# Editing a nanobody against a UmuDC operon-like protein

The binder covers a surface made mostly of loops, with a short stretch of strand, on a UmuDC operon-like protein from Gammaproteobacteria. Hydrophobic side chains lie there among acidic ones and exposed backbone groups.

Target sequence, possibly a single domain: MLIVDRSVAAQHGDIVVAALSNEFTVKELCLTPCIKLIPHNPKYPLITISSADELEIFGVVTSVVRKIGRS

Starting nanobody: QVQLVESGGGLVQAGGSLRLSCAASGYIDSYAYMGWFRQAPGKEREGVAAMHIRYGPALYADSVKGRFTISRDKGKNTVYLQMDSLKPEDTATYYCAASKLGTKESYYDQWGQGTQVTVSS

In silico complex, binder last:
């Protein structure tokens, strides 16, 4: 489970929930020298933001909560 | 509590240039992007240019690439739109806006009142 903060601006290198192709997806945000969304799984393409109104970030991932144990 | 004030609009001949300014006041530090939008009568508002105010990369609509340049003055919290090679189709009300999370229009929650740019043939 991801804890997502919608009140703070993402910084370079933050993990974000981005809106892509009508779906939310988790990416690393690159802000220099250009804006990119970097997948954690290298099978998926890197996305370069090239248009003025293209970037959609739902929020910044601040915590990952994982279940430890059996149920 | 951020206020955005545009200036620099006016009437200009086709082929001419104009520089718009957007002065930000208040606590802009929680914002990441500033951008310019425009709306002509009877048309949807469209994004023209955006930039990350701290890291610097700039983005443009295809229709203005190579003609418009967004930039900032770090000391004055001011963003500019230099508009060169202006065309009658650039005629619109131009709005400055600020966003925390993205550059898509729905992410901008601070807006200026707009400044009119009219390009005559």
């Amino acid at each position: 489970m991801l804890i997502v903060d919608r009140s703070v601006a993402a910084q370079h290198g933050d993990i974000v929930v981005a809106a892509l192709s009508n779906e939310f997806t988790v990416k690393e945000l690159c802000l220099t020298p250009c804006i990119k969304l970097i997948p954690h799984n290298p099978k998926y393409p890197l996305i370069t933001i090239s248009s003025a109104d293209e970037l959609e970030i739902f929020g910044v991932v601040t915590s990952v909560v994982r279940k430890i144990g059996r149920s | 509590q951020v206020q955005l004030v545009e200036s620099g609009g006016g009437l200009v001949q086709a082929g001419g240039s104009l520089r718009l300014s957007c002065a930000a006041s208040g606590y802009i530090d929680s914002y990441a992007y500033m951008g310019w939008f425009r709306q002509a009568p009877g048309k949807e508002r469209e994004g023209v240019a955006a930039m990350h105010i701290r890291y610097g990369p700039a983005l443009y609509a295809d229709s203005v690439k190579g003609r418009f340049t967004i930039s900032r003055d770090k000391g004055k919290n001011t963003v500019y739109l230099q508009m060169d090679s202006l065309k009658p189709e650039d005629t619109a009300t131009y709005y400055c806006a600020a966003s925390k999370l993205g550059t898509k229009e729905s992410y901008y929650d601070q807006w200026g009142q707009g400044t009119q740019v009219t390009v005559s043939s």

Residues are numbered sequentially along each chain, without an antibody numbering scheme. All structures and binding effects here come from computation, not from experiment.

At the start, the binder's CDR2 lies across target H12, L31, C34, I35 and the I49–A52 loop. CDR3 runs along target L55–I57, CDR1 reaches target L55, and framework residues hydrogen-bond to the backbone of target S50 and A52. Each trial edits the best design so far and is compared with it.

## Trial 1: A50F

A50F in CDR2 is predicted to impair binding severely. The alanine only grazes target A52, and with phenylalanine the complex cannot be placed reliably. The ring probably needs more room than this spot offers. Alanine stays.

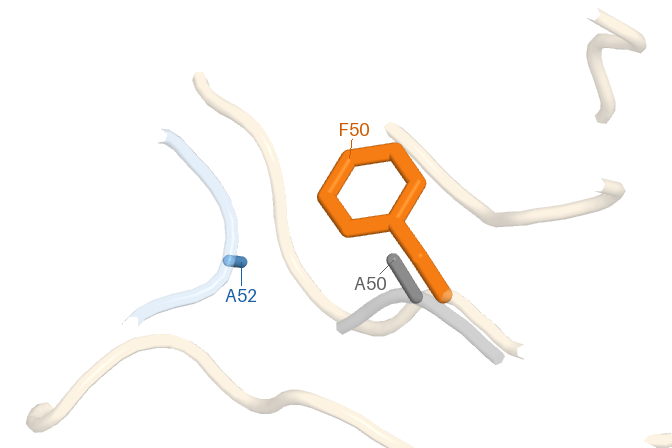
A50F beside target A52, with the old side chain gray, the new one orange and target residues blue. The close-ups each come from a single predicted structure, whose polar contacts are dashed; some don't hold up in repeat predictions, and the text doesn't count them.

## Trial 2: Y55R

With Y55R in CDR2, computed binding goes down sharply. The tyrosine rests against target H12 and L31 and hydrogen-bonds to the H12 backbone, while the arginine variant has no dependable bound structure. A flexible, charged chain seems a poor substitute for a ring against leucine and histidine. The edit is dropped.

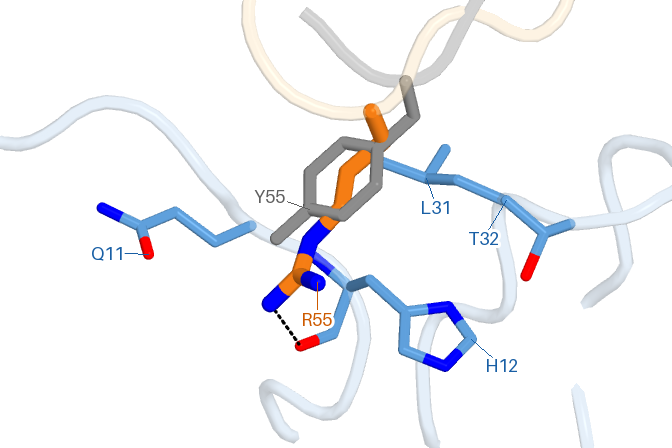
Y55R with target Q11, H12, L31 and T32.

## Trial 3: Y107S

The CDR3 variant Y107S is predicted to bind worse. Tyrosine covers target E56 and I57, whereas serine only brushes target L55. Binder L101 gains contact with target G59, but binder Y55 loses its hydrogen bond and binder T103 its packing against target L55. Serine is probably too short to cover this patch, and tyrosine remains.

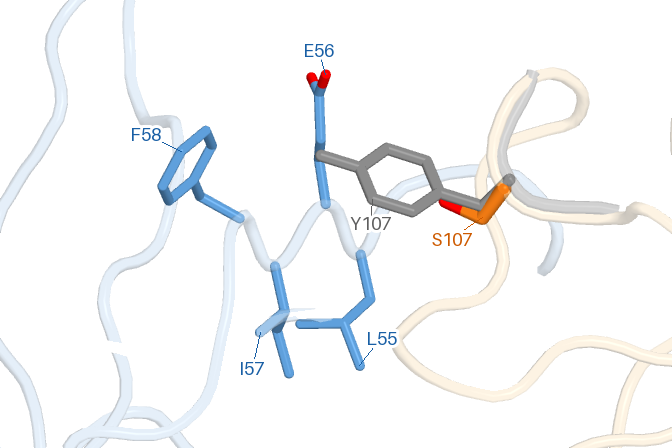
Y107S with target L55, E56, I57 and F58.

## Trial 4: Y33F

Y33F in CDR1 is predicted to improve binding. Both rings contact target L55, and removing the hydroxyl plausibly suits that nonpolar neighbor. Nearby, binder A32 meets target A9, binder H52 hydrogen-bonds to the target A10 backbone, and binder Y55 gains contact with target Q11 while losing its bond to target H12. This becomes the best design so far.

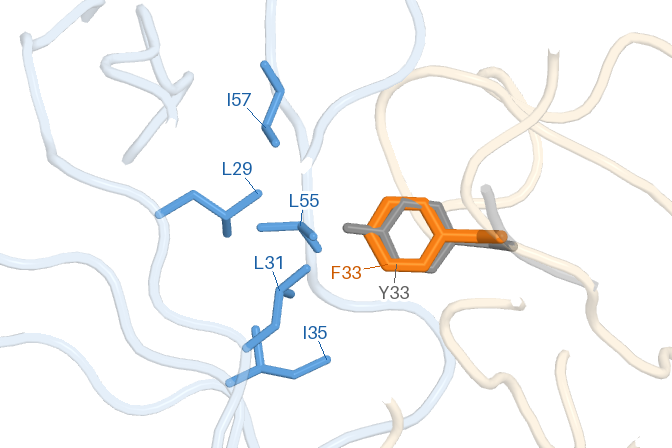
Y33F among target L29, L31, I35, L55 and I57.

## Trial 5: G102E

G102E in CDR3 is predicted to diminish binding greatly. Glycine sits in faint contact with target L55, and glutamate leaves the binding arrangement uncertain. Crowding, repulsion from target E56 or the loss of glycine's backbone freedom could each be responsible. Glycine is kept.

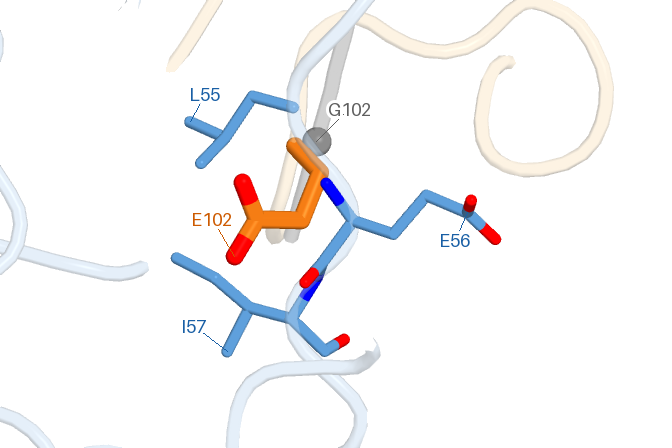
G102E laid onto the earlier design's pose, near target L55, E56 and I57.

## Trial 6: E105W

Computed binding holds about level with E105W in CDR3. Neither residue makes a lasting contact with the target, so the large ring apparently finds nothing to cover. Binder K100 picks up target V8 without evident benefit, and the edit is not carried forward.

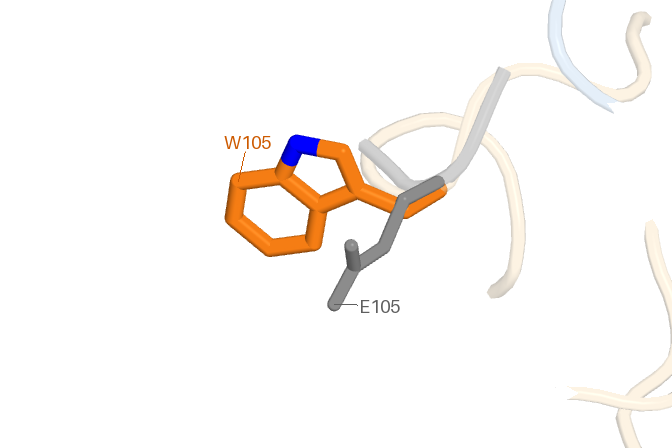
E105W, with no target residue close enough to be drawn.

## Trial 7: H52S

H52S in CDR2 is predicted to boost binding. Histidine lies against target L31 and hydrogen-bonds to the target A10 backbone; serine gives up that bond and hardly reaches L31. Binder F33 now contacts target L31 and binder K100 meets target V8, while binder A32 and Y55 lose target A9 and Q11, respectively.

The smaller residue may let the F33 ring settle against the leucine, though these mixed changes do not establish the cause. The best design so far now carries Y33F and H52S.

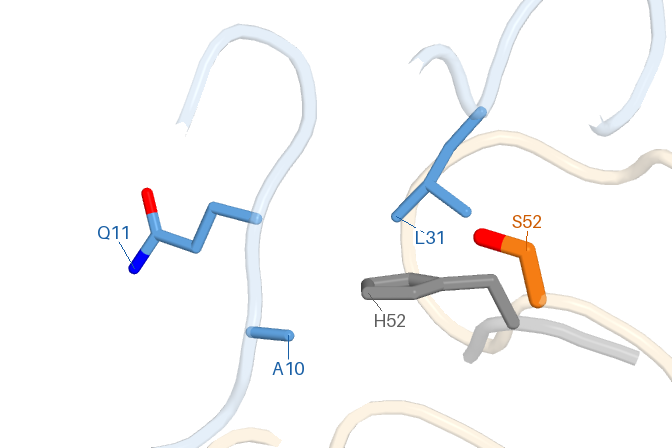
H52S with target A10, Q11 and L31.

## Trial 8: K104Y

The CDR3 variant K104Y is predicted to bind far worse. Lysine lies along target D53 and E56, forms a salt bridge with E56 and pairs its backbone with that of target L55. The tyrosine variant yields no trustworthy complex, probably because a neutral ring cannot complement this acidic patch. Lysine stays.

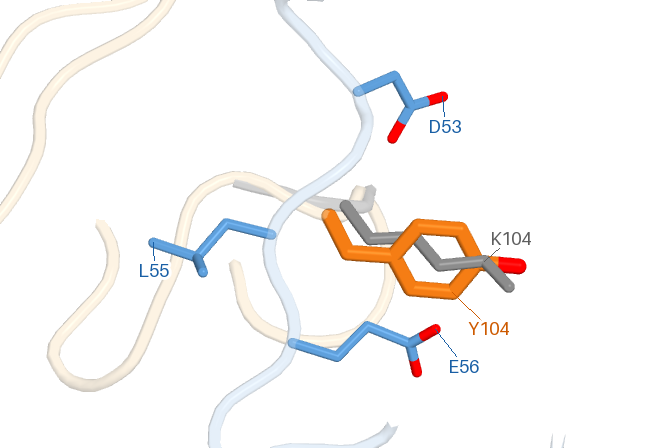
K104Y laid onto the earlier design's pose, near target D53, L55 and E56.

## Trial 9: L59Y

Computed binding goes down with L59Y in CDR2. Leucine nestles against target I35 and I49–A52. Tyrosine adds a hydrogen bond to the I35 backbone but lets go of A52, which binder A50 now contacts. Binder P57 also loses target P33 and I35, and binder K104 loses target D53. The longer ring seems to disturb more packing than its new bond repays, so leucine remains.

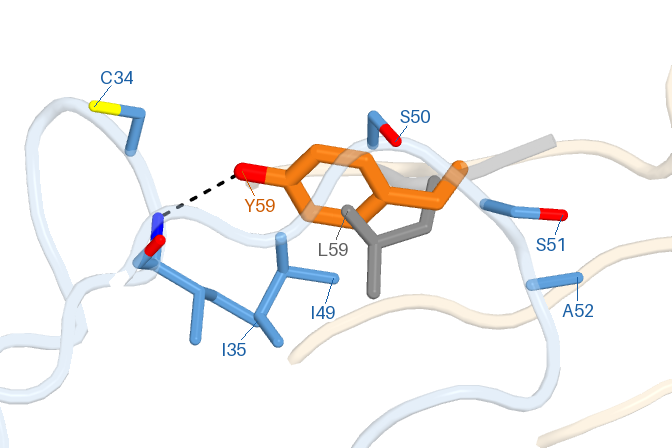
L59Y with target C34, I35 and I49–A52.

## Trial 10: K104R

K104R leaves predicted binding essentially unchanged. Arginine reproduces the lysine's contacts with target D53 and E56, including the salt bridge, and its backbone bond to target L55. Taken with K104Y, this suggests that the site needs a long, positive side chain of either kind. The design keeps lysine.

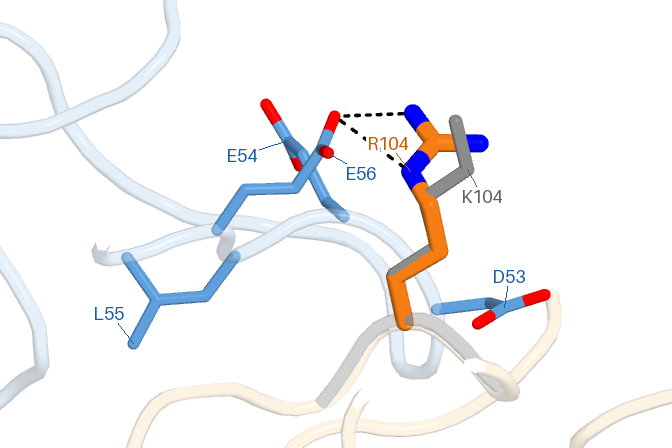
K104R with target D53, E54, L55 and E56.

## Trial 11: T103K

T103K in CDR3 is predicted to impair binding heavily. Threonine hydrogen-bonds through its hydroxyl to the backbone of target A52 and L55, and also packs and pairs backbones with L55. No convincing bound structure emerges with lysine, which is probably too long to make these close bonds. The edit is discarded.

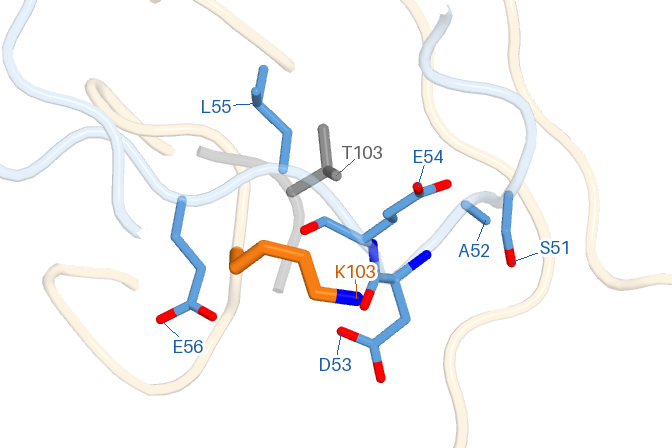
T103K laid onto the earlier design's pose, beside target S51–E56.

## Trial 12: T103V

With T103V, computed binding falls steeply. Valine contacts target A52, D53 and L55 and keeps the backbone pairing with L55, but cannot form threonine's side-chain hydrogen bonds. Binder K104 and E105 also lose their backbone bonds to target L55 and D53, respectively. Since valine is nearly threonine's shape, the hydroxyl appears to anchor this stretch of CDR3. Threonine stays.

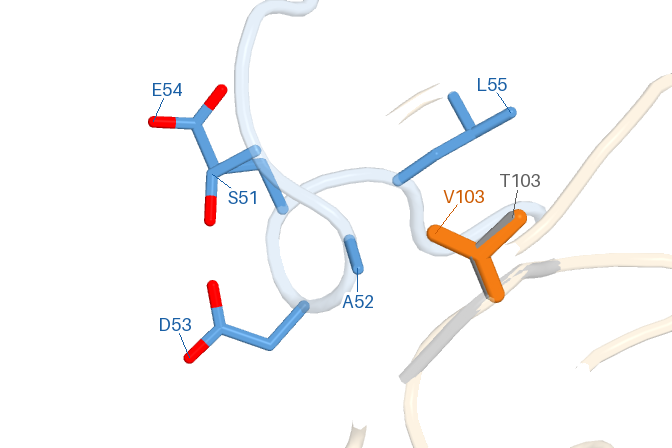
T103V beside target S51–L55.

## Trial 13: K100R

The CDR3 variant K100R is predicted to bind about as well as the best design so far. Both residues hydrogen-bond to the backbone of target S7 and A10 and lie along target V8 and A9. Arginine adds packing against S7, while binder L101 loses its backbone bond to target I57. These changes may offset each other, and lysine is retained.

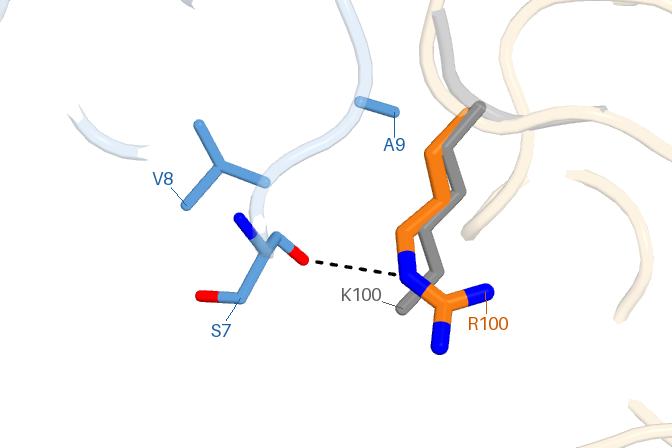
K100R with target S7, V8 and A9.

## Trial 14: Y107M

Y107M makes little difference to computed binding. Methionine keeps the tyrosine's contact with target E56 but misses I57, and binder T103 and K104 lose packing against target L55 and D53, respectively. Set beside Y107S, this suggests that enough bulk to reach E56 matters more than an aromatic ring. The edit is not adopted.

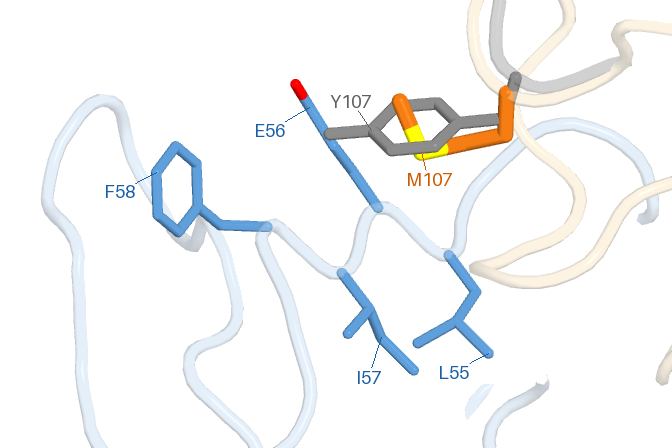
Y107M with target L55, E56, I57 and F58.

## Trial 15: T103E

T103E is predicted to diminish binding drastically. Threonine's bonds to the backbone of target A52 and L55 give way to a complex that cannot be modelled with confidence. Glutamate is longer, cannot donate those bonds when charged, and brings negative charge to an acidic loop. Like lysine and valine, it lacks the short hydroxyl this site seems to need, so threonine remains.

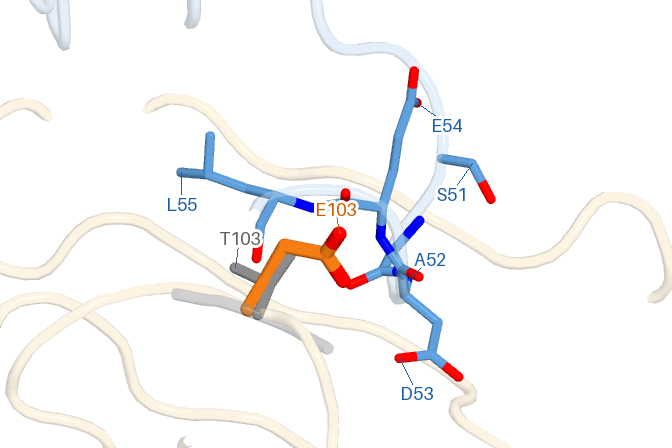
T103E laid onto the earlier design's pose, beside target S51–L55.

## Trial 16: A50E

The A50E variant is predicted to bind worse. Where alanine skims target A52, glutamate presses against it and hydrogen-bonds to the target D53 backbone. However, its charge sits close to that of D53, and binder T103 loses its bond to target A52. Repulsion may add to the crowding already suspected with phenylalanine. Alanine is kept.

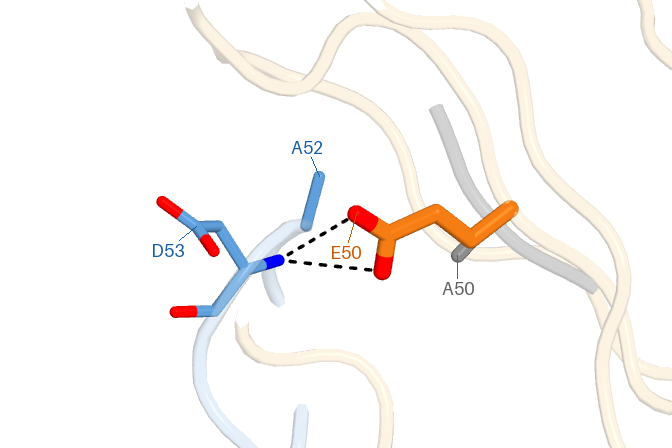
A50E with target A52 and D53.

## Trial 17: S30E

S30E in CDR1 has no appreciable effect on predicted binding. Serine and glutamate both make only glancing contact with target A9, suggesting a tolerant position at the rim. Serine stays.

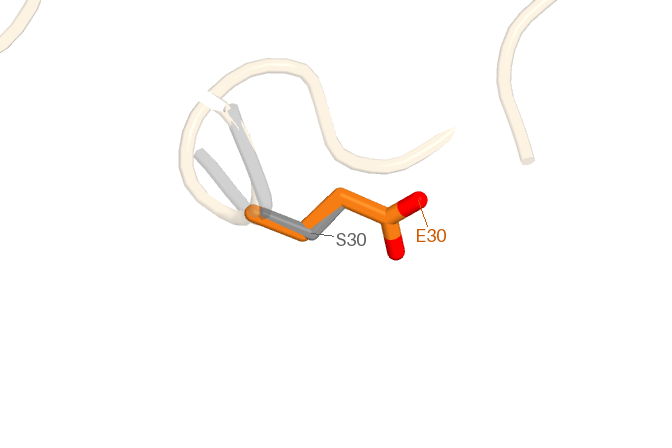
S30E, with no target residue close enough to be drawn.

## The resulting design

The best design overall carries Y33F and H52S. It is predicted to bind far better than the starting nanobody, and its interface is modelled with confidence.

Final sequence: QVQLVESGGGLVQAGGSLRLSCAASGYIDSYAFMGWFRQAPGKEREGVAAMSIRYGPALYADSVKGRFTISRDKGKNTVYLQMDSLKPEDTATYYCAASKLGTKESYYDQWGQGTQVTVSS

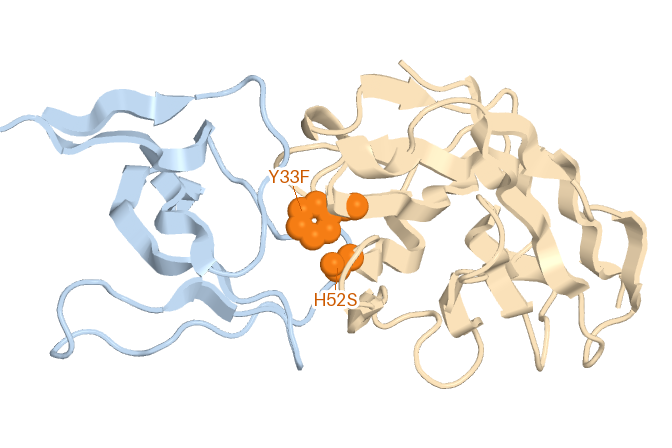
The whole final complex, with the target pale blue, the binder pale orange and the side chains that differ from the start as orange spheres.

## What this target wants from a binder

Along the target's A52–I57 loop, the predictions favor backbone hydrogen bonding and complementary charge. That means threonine at binder position 103, lysine or arginine at 104 facing target E56, and a bulky residue such as tyrosine or methionine at 107. Glycine at 102 and alanine at 50 appear to leave room for this fit.

Around target L31, I35 and L55, they favor compact hydrophobic packing: phenylalanine at binder position 33 with a small serine at 52, tyrosine at 55 and leucine at 59. Lysine or arginine at 100 suits target S7–A10. Binder P57, Y60, K65 and L101 also contribute modelled contacts, but were not varied.

The predictions argue against losing the hydroxyl at binder position 103 or the positive charge at 104, placing glutamate at 50 or 102, putting larger rings at 50 or 59, introducing arginine at 55, or shrinking 107 to serine. The side chains tried at 30 and 105 offer no computed gain.